The target is an anti-sigma factor antagonist from Nonomuraea.

Target sequence: MQRGDSDALVRLTGDLDKLTAPLLKDALVRLFTEGRVAVVIDVAELDFCDSSGLWVLVEHQRRVSAHAGSLGIVNVHGVLQRVLDVTGLKAAFDRVVPAEL

Starting minibinder sequence: SPPFDREPPYLLMLSRNTYKKLVEEVKNNPFSPKAVAIAKKELSIILSKIEETEKKVEAGDESEEVKEEAVNVFFEILFLALLIFNQIAKNQ

Co-folded model of the target and the binder:
């Protein structure tokens, strides 16, 4: 089956901010239009995430969830981990996995 | 019910809990006086929005407008949390 792989892996590096968030959005929308609605975001090498970047992830989870999909985040650390914990937002994602020590 | 309930009472509870934690973070970290003033103003605005939305929910308003309002309030405080924690990390 050409589409036998159910999960799409997106690796983020460097900064996810106002300048780079549109690139992530475009990549996620492309996966969606290809029918890939089970997505895993790997943030192991993500150095910085601001509101622009987090907005992209939250909106995409809503999009894929409406189409029987999922969005997970793995290797979560640093400020992003702290914000997800403090706000309770980690429950909005289908899977949130901390980075291994 | 699901772990992340998008209904207004749950979102407003999360927003209030986050508000309280952010107030403590602003007090406990070495921000400039100008940054403290800006953060306190933004927190006060968000608290007012939480309270306005809570009144509508308490009055039995189940409209899509109030549901959207609760979501917007939560995202506003979420974005403020990101701003505050990123500034704390940068100052270290």

All structures and outcomes described here are computed predictions about the binding interface, not measurements.

## Design 1: position 81

The first substitution is alanine 81 to isoleucine, in the binder's third helix, where the alanine only grazes target Val83 and Thr87. One would expect this variant to bind far more weakly than the starting design, which remains the running best. No reliable bound arrangement emerges, suggesting that a branched side chain has too little room here.

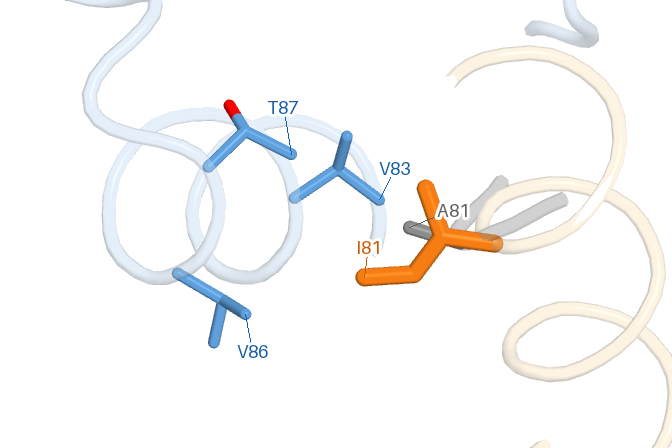
Alanine 81 to isoleucine, with the old side chain gray, the new one orange, and target Val83, Val86 and Thr87 blue. Dashes in these pictures mark polar contacts in a single prediction; some don't hold up in repeat predictions, and the text doesn't count them.

## Design 2: positions 3 and 75

Proline 3 to serine, in the binder's opening loop, accompanies phenylalanine 75 to leucine, in helix 3. The proline brushes target Ala91, and the phenylalanine rests on target Trp55 and Val58. Predicted binding improves greatly, making this the running best. Leu75 keeps the Trp55 contact and forms a backbone hydrogen bond to target Ser51, while binder Pro2 gains target Gln61, Ala92 and Phe93. The smaller leucine may let the helix settle better, though neither substitution is tested alone.

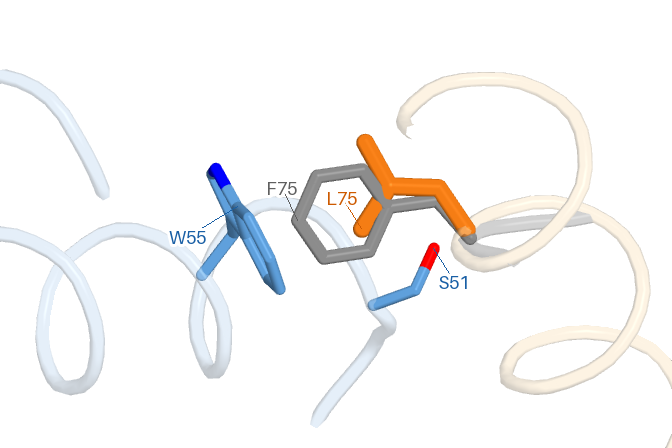
Phenylalanine 75 to leucine beside target Ser51 and Trp55, with the old binder overlaid on the new pose.

## Design 3: positions 2 and 4

The loop changes at proline 2 to asparagine and phenylalanine 4 to serine. The proline touches target Gln61 and Ala92 through Asp94; the phenylalanine touches target Trp55, Leu89, Ala91 and Ala92. Per the model, the pair probably lowers affinity sharply. Neither new residue keeps a stable contact, so nonpolar side chains likely help hold this loop against the target.

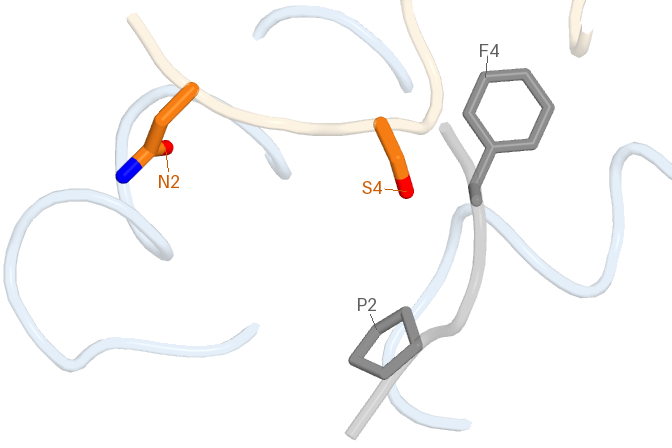
Proline 2 to asparagine and phenylalanine 4 to serine, with the old binder overlaid on the new pose and no target residue near enough to draw.

## Design 4: position 78

Leucine 78 to alanine shortens a helix 3 side chain that meets target Ser51, Leu54, Thr87 and Leu89. With this substitution, predicted affinity rises, giving a new running best. Ala78 retains only Thr87, but binder Leu75 gains target Val58 and binder Phe79 gains target Ser51. Less bulk here may allow the neighbors to fit better.

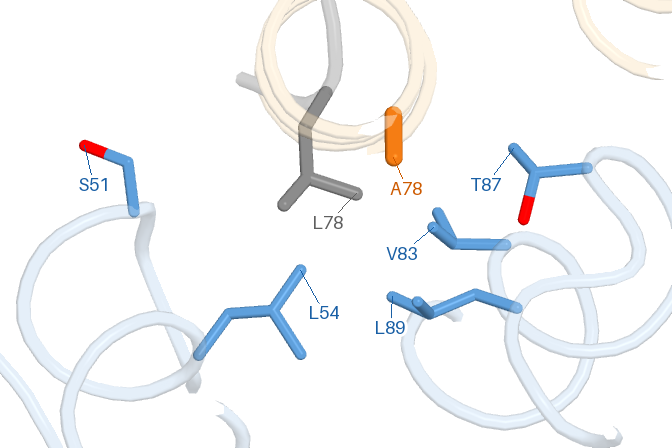
Leucine 78 to alanine among target Ser51, Leu54, Val83, Thr87 and Leu89.

## Design 5: positions 25 and 81

Glutamate 25 to tryptophan, in helix 1, comes with alanine 81 to glutamine. The glutamate forms a salt bridge with target Arg82, and the alanine skims target Val83 and Thr87. One would expect much weaker binding than with the running best. The binder cannot be placed with confidence; the missing charge pair, crowding at 81, or both could be responsible.

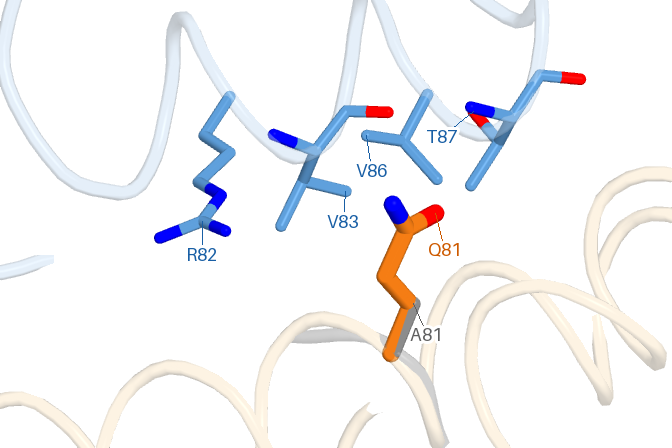
Alanine 81 to glutamine, overlaid on the earlier pose near target Arg82, Val83, Val86 and Thr87.

## Design 6: positions 6 and 85

Arginine 6 to phenylalanine changes a loop residue that grazes target Ala91. Phenylalanine 85 to methionine replaces a helix 3 ring lying against target Arg82, Val83 and Val86. Modelled binding worsens. Phe6 leans on Ala91, while Met85 keeps the valines but loses Arg82. These contacts do not reveal which substitution is costly.

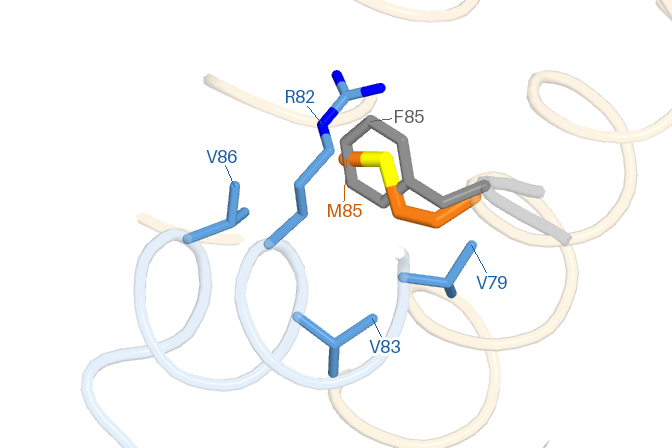
Phenylalanine 85 to methionine beside target Val79, Arg82, Val83 and Val86.

## Design 7: position 41

Lysine 41 to glycine alters a helix 2 residue with no lasting target contact. Per the model, affinity probably changes little, and the running best stands. The glycine makes no stable contact either, which likely explains the indifference.

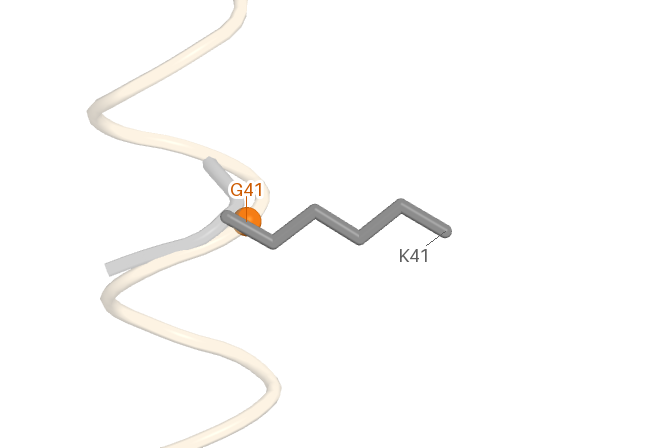
Lysine 41 to glycine, with no target residue close enough to show.

## Design 8: positions 6 and 79

Arginine 6 to tryptophan is paired with phenylalanine 79 to glycine. The arginine just reaches target Ala91, while the phenylalanine, in helix 3, covers target Ser51, Leu54 and Trp55. With both substitutions, computed affinity rises, and this becomes the running best.

Trp6 lies against target Val58, Arg62 and Ala92, whereas Gly79 hardly touches the target. New hydrogen bonds join binder Ser1 and Lys21 to the backbones of target Ala92 and Val86, respectively. The broad indole ring may anchor the loop while glycine relieves crowding, but their contributions cannot be separated.

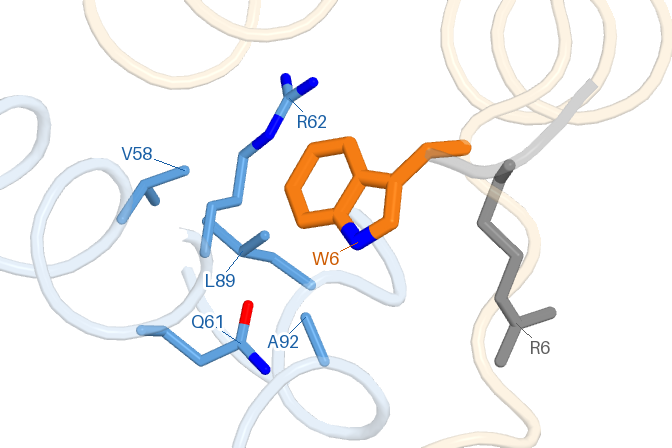
Arginine 6 to tryptophan near target Val58, Arg62 and Ala92, with the old binder overlaid on the new pose.

## Design 9: position 82

Leucine 82 to lysine changes a helix 3 residue nestled among target Cys49, Asp50, Leu54 and Val83. One would expect this variant to bind far less tightly than the running best. The lysine contacts target Phe48, Cys49, Val79 and Val83, largely nonpolar surroundings that probably compensate poorly for taking its charge out of water.

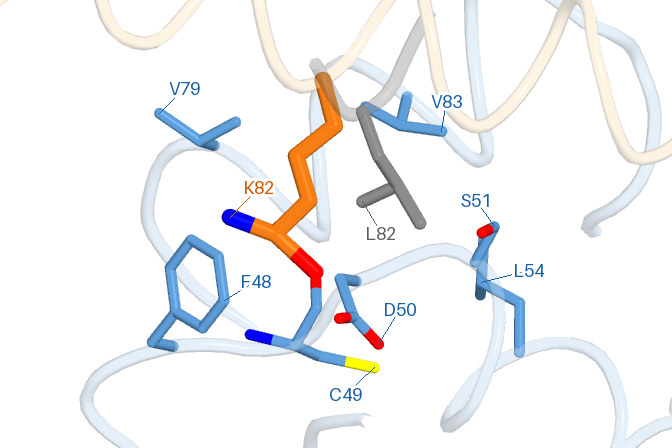
Leucine 82 to lysine among target Phe48, Cys49, Asp50, Leu54, Val79 and Val83.

## Design 10: positions 4 and 85

Phenylalanine 4 to isoleucine joins phenylalanine 85 to tyrosine. The first ring touches target Ala91 and Ala92, the second target Val79, Arg82, Val83 and Val86. Predicted binding roughly holds, and neither substitution is carried forward. Ile4 keeps both alanines and adds a backbone hydrogen bond with Ala91, while Tyr85 keeps all but Val86. The hydrogen bonds gained in design 8 disappear, so gains and losses may cancel.

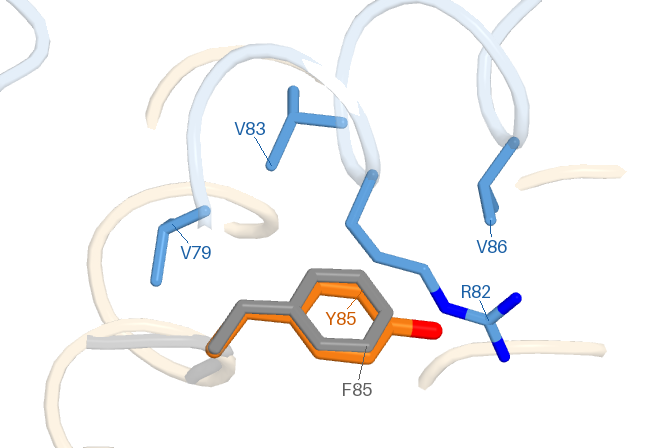
Phenylalanine 85 to tyrosine against target Val79, Arg82, Val83 and Val86.

## Design 11: position 82

Leucine 82 to tryptophan revisits the side chain contacting target Cys49, Asp50, Leu54 and Val83. Per the model, this probably lowers affinity. The tryptophan trades Asp50 and Leu54 for target Phe48, Val79 and Leu80, and contacts shift elsewhere along helix 3. Size and shape seem to matter here as well as hydrophobicity.

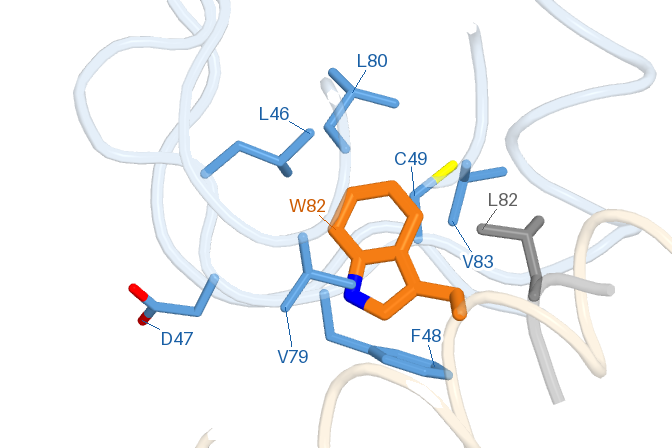
Leucine 82 to tryptophan near target Phe48, Cys49, Val79, Leu80 and Val83.

## Design 12: positions 72 and 79

Helix 3 receives asparagine 72 to tyrosine and glycine 79 to histidine. The asparagine rests on target Trp55, and the glycine brushes target Ser51 and Leu54. With this pair, predicted affinity falls. His79 hydrogen bonds to Ser51, but Tyr72 finds no steady partner and binder Trp6 loses target Ala92. Renewed bulk at 79 or the lost Trp55 contact may outweigh the new bond.

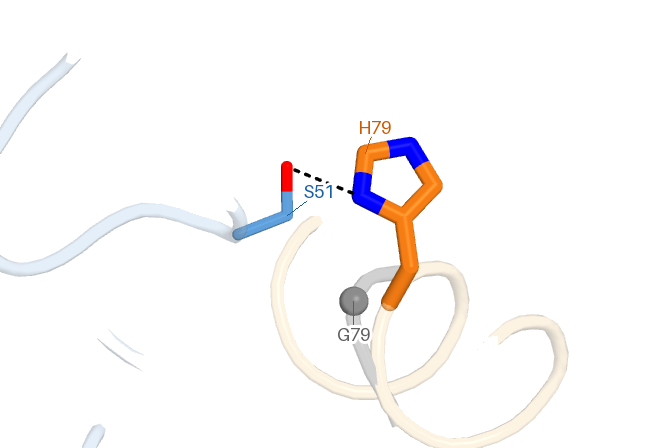
Glycine 79 to histidine beside target Ser51.

## Design 13: positions 18 and 86

The substitutions are threonine 18 to tyrosine, in helix 1, and asparagine 86 to tyrosine, in helix 3. The threonine grazes target Val86 and Thr87; the asparagine touches target Phe48 and Val79 and hydrogen bonds to the Cys49 backbone. One would expect far weaker binding than with the running best. Tyr18 bonds to the target Val86 backbone, but binder Lys21 loses its hold there, and Tyr86 lacks the Cys49 bond. Either ring may disrupt a useful polar contact.

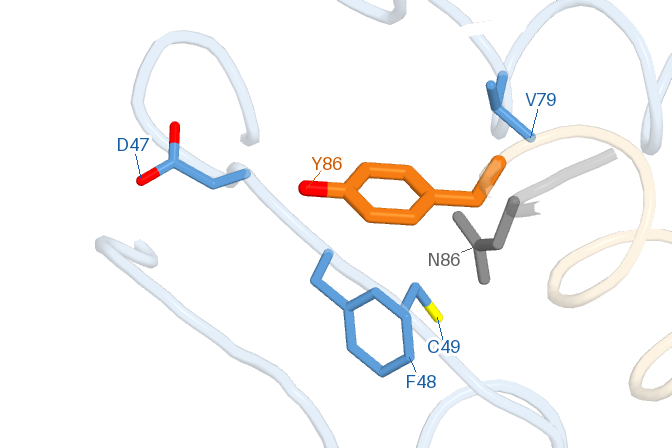
Asparagine 86 to tyrosine near target Asp47, Phe48, Cys49 and Val79.

## Design 14: positions 4 and 6

Phenylalanine 4 to methionine and tryptophan 6 to histidine replace loop residues that together cover target Val58, Arg62, Ala91 and Ala92. Computed binding worsens. Met4 reaches target Arg62, Leu89 and Ala92, but His6 has no persistent contact. The smaller, more polar ring plausibly anchors less well, although methionine may share the blame.

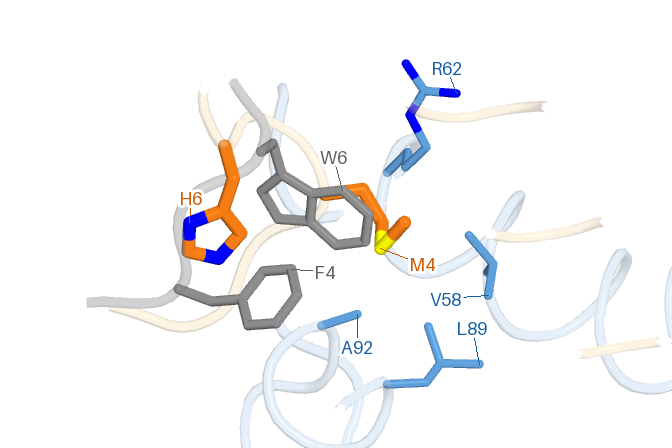
Phenylalanine 4 to methionine and tryptophan 6 to histidine near target Val58, Arg62, Leu89 and Ala92, with the old binder overlaid on the new pose.

## Design 15: positions 85 and 86

Phenylalanine 85 to tyrosine accompanies asparagine 86 to glutamine. The ring meets target Val79, Arg82, Val83 and Val86; the asparagine meets target Phe48, Val79 and the Cys49 backbone. Per the model, affinity is probably about the same, leaving the running best in place. Both replacements keep these partners, including the Cys49 hydrogen bond, likely because they preserve a ring and an amide.

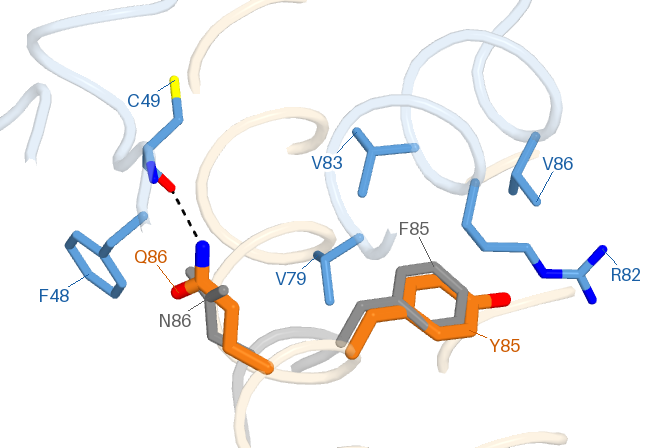
Phenylalanine 85 to tyrosine and asparagine 86 to glutamine beside target Phe48, Cys49, Val79, Arg82, Val83 and Val86.

## Design 16: positions 78 and 82

Alanine 78 to arginine comes with leucine 82 to phenylalanine. The alanine lightly touches target Leu54, Val83 and Thr87, and the leucine sits against target Cys49, Asp50, Leu54 and Val83. With these substitutions, expected affinity falls steeply. No dependable complex is predicted. Two enlarged side chains on one helix face, one of them charged, may prevent a close approach.

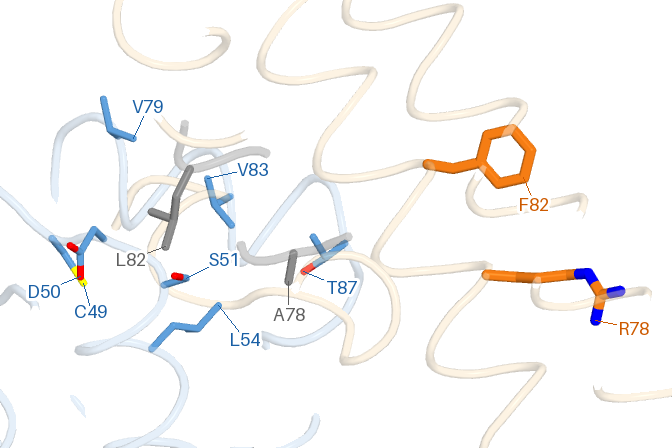
Alanine 78 to arginine and leucine 82 to phenylalanine, overlaid on the earlier pose near target Cys49, Leu54, Val83 and Thr87.

## Design 17: position 85

Phenylalanine 85 to leucine replaces the ring spanning target Val79, Arg82, Val83 and Val86. One would expect this variant to bind about as tightly as the running best, which is retained. Leu85 keeps only Arg82, suggesting that the ring's valine contacts are dispensable.

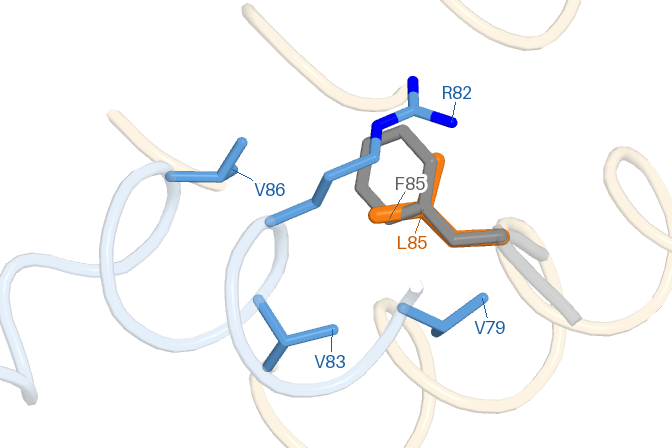
Phenylalanine 85 to leucine near target Val79, Arg82, Val83 and Val86.

## Design 18: positions 4 and 81

Phenylalanine 4 to tryptophan is combined with alanine 81 to glutamate. The phenylalanine contacts target Ala91 and Ala92, and the alanine contacts target Val83. Predicted binding worsens greatly, and no trustworthy placement emerges. The tryptophan's role is unresolved, but every design that enlarges residue 81 behaves this way, pointing to a tight space there.

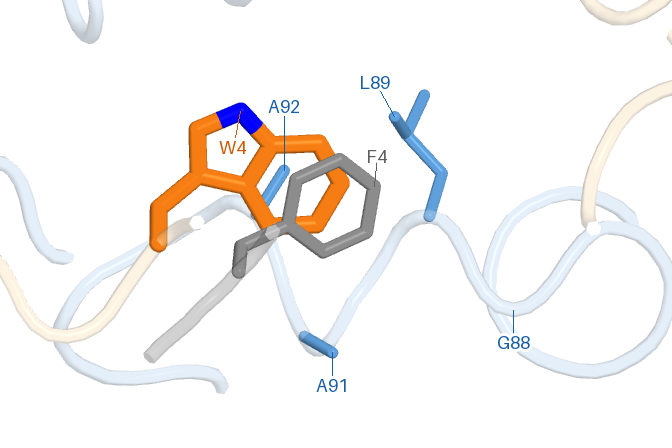
Phenylalanine 4 to tryptophan beside target Gly88, Leu89, Ala91 and Ala92.

## What the predictions favor

Design 8 is the overall best, predicted to bind far better than the start. It carries proline 3 to serine, arginine 6 to tryptophan, phenylalanine 75 to leucine, leucine 78 to alanine and phenylalanine 79 to glycine.

Final sequence: SPSFDWEPPYLLMLSRNTYKKLVEEVKNNPFSPKAVAIAKKELSIILSKIEETEKKVEAGDESEEVKEEAVNVFLEIAGLALLIFNQIAKNQ

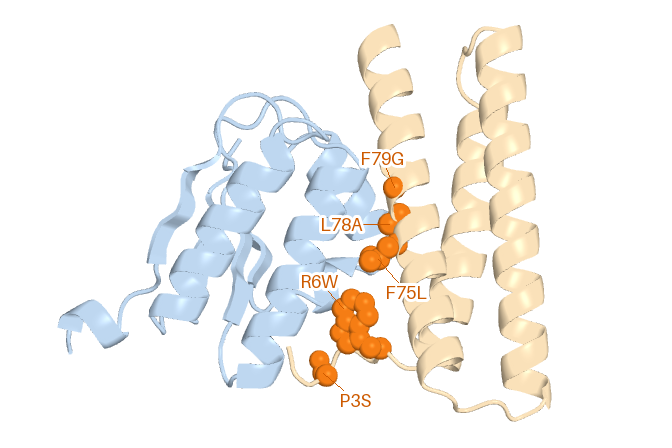
The final complex, with the target pale blue, the binder pale orange, and side chains that differ from the start as orange spheres.

Helix 3 carries most of the interface. The predictions favor leucine at binder position 82, against target Leu54 and Val83, and alanine at 78 and 81. Leucine at 75 and glycine at 79 also appear favorable, though each arrives with another substitution. Binder position 86 seems suited to an amide that bonds to the target Cys49 backbone, while 85 accepts phenylalanine, tyrosine or leucine.

In the opening loop, the favored designs have phenylalanine or isoleucine at 4 and tryptophan at 6. From helix 1, binder Lys21 and Glu25 engage target Val86 and Arg82, although neither is tested alone. The predictions argue against small polar replacements for the loop's nonpolar anchors, a charge or large ring at 82, and added bulk at 78, 79 and especially 81.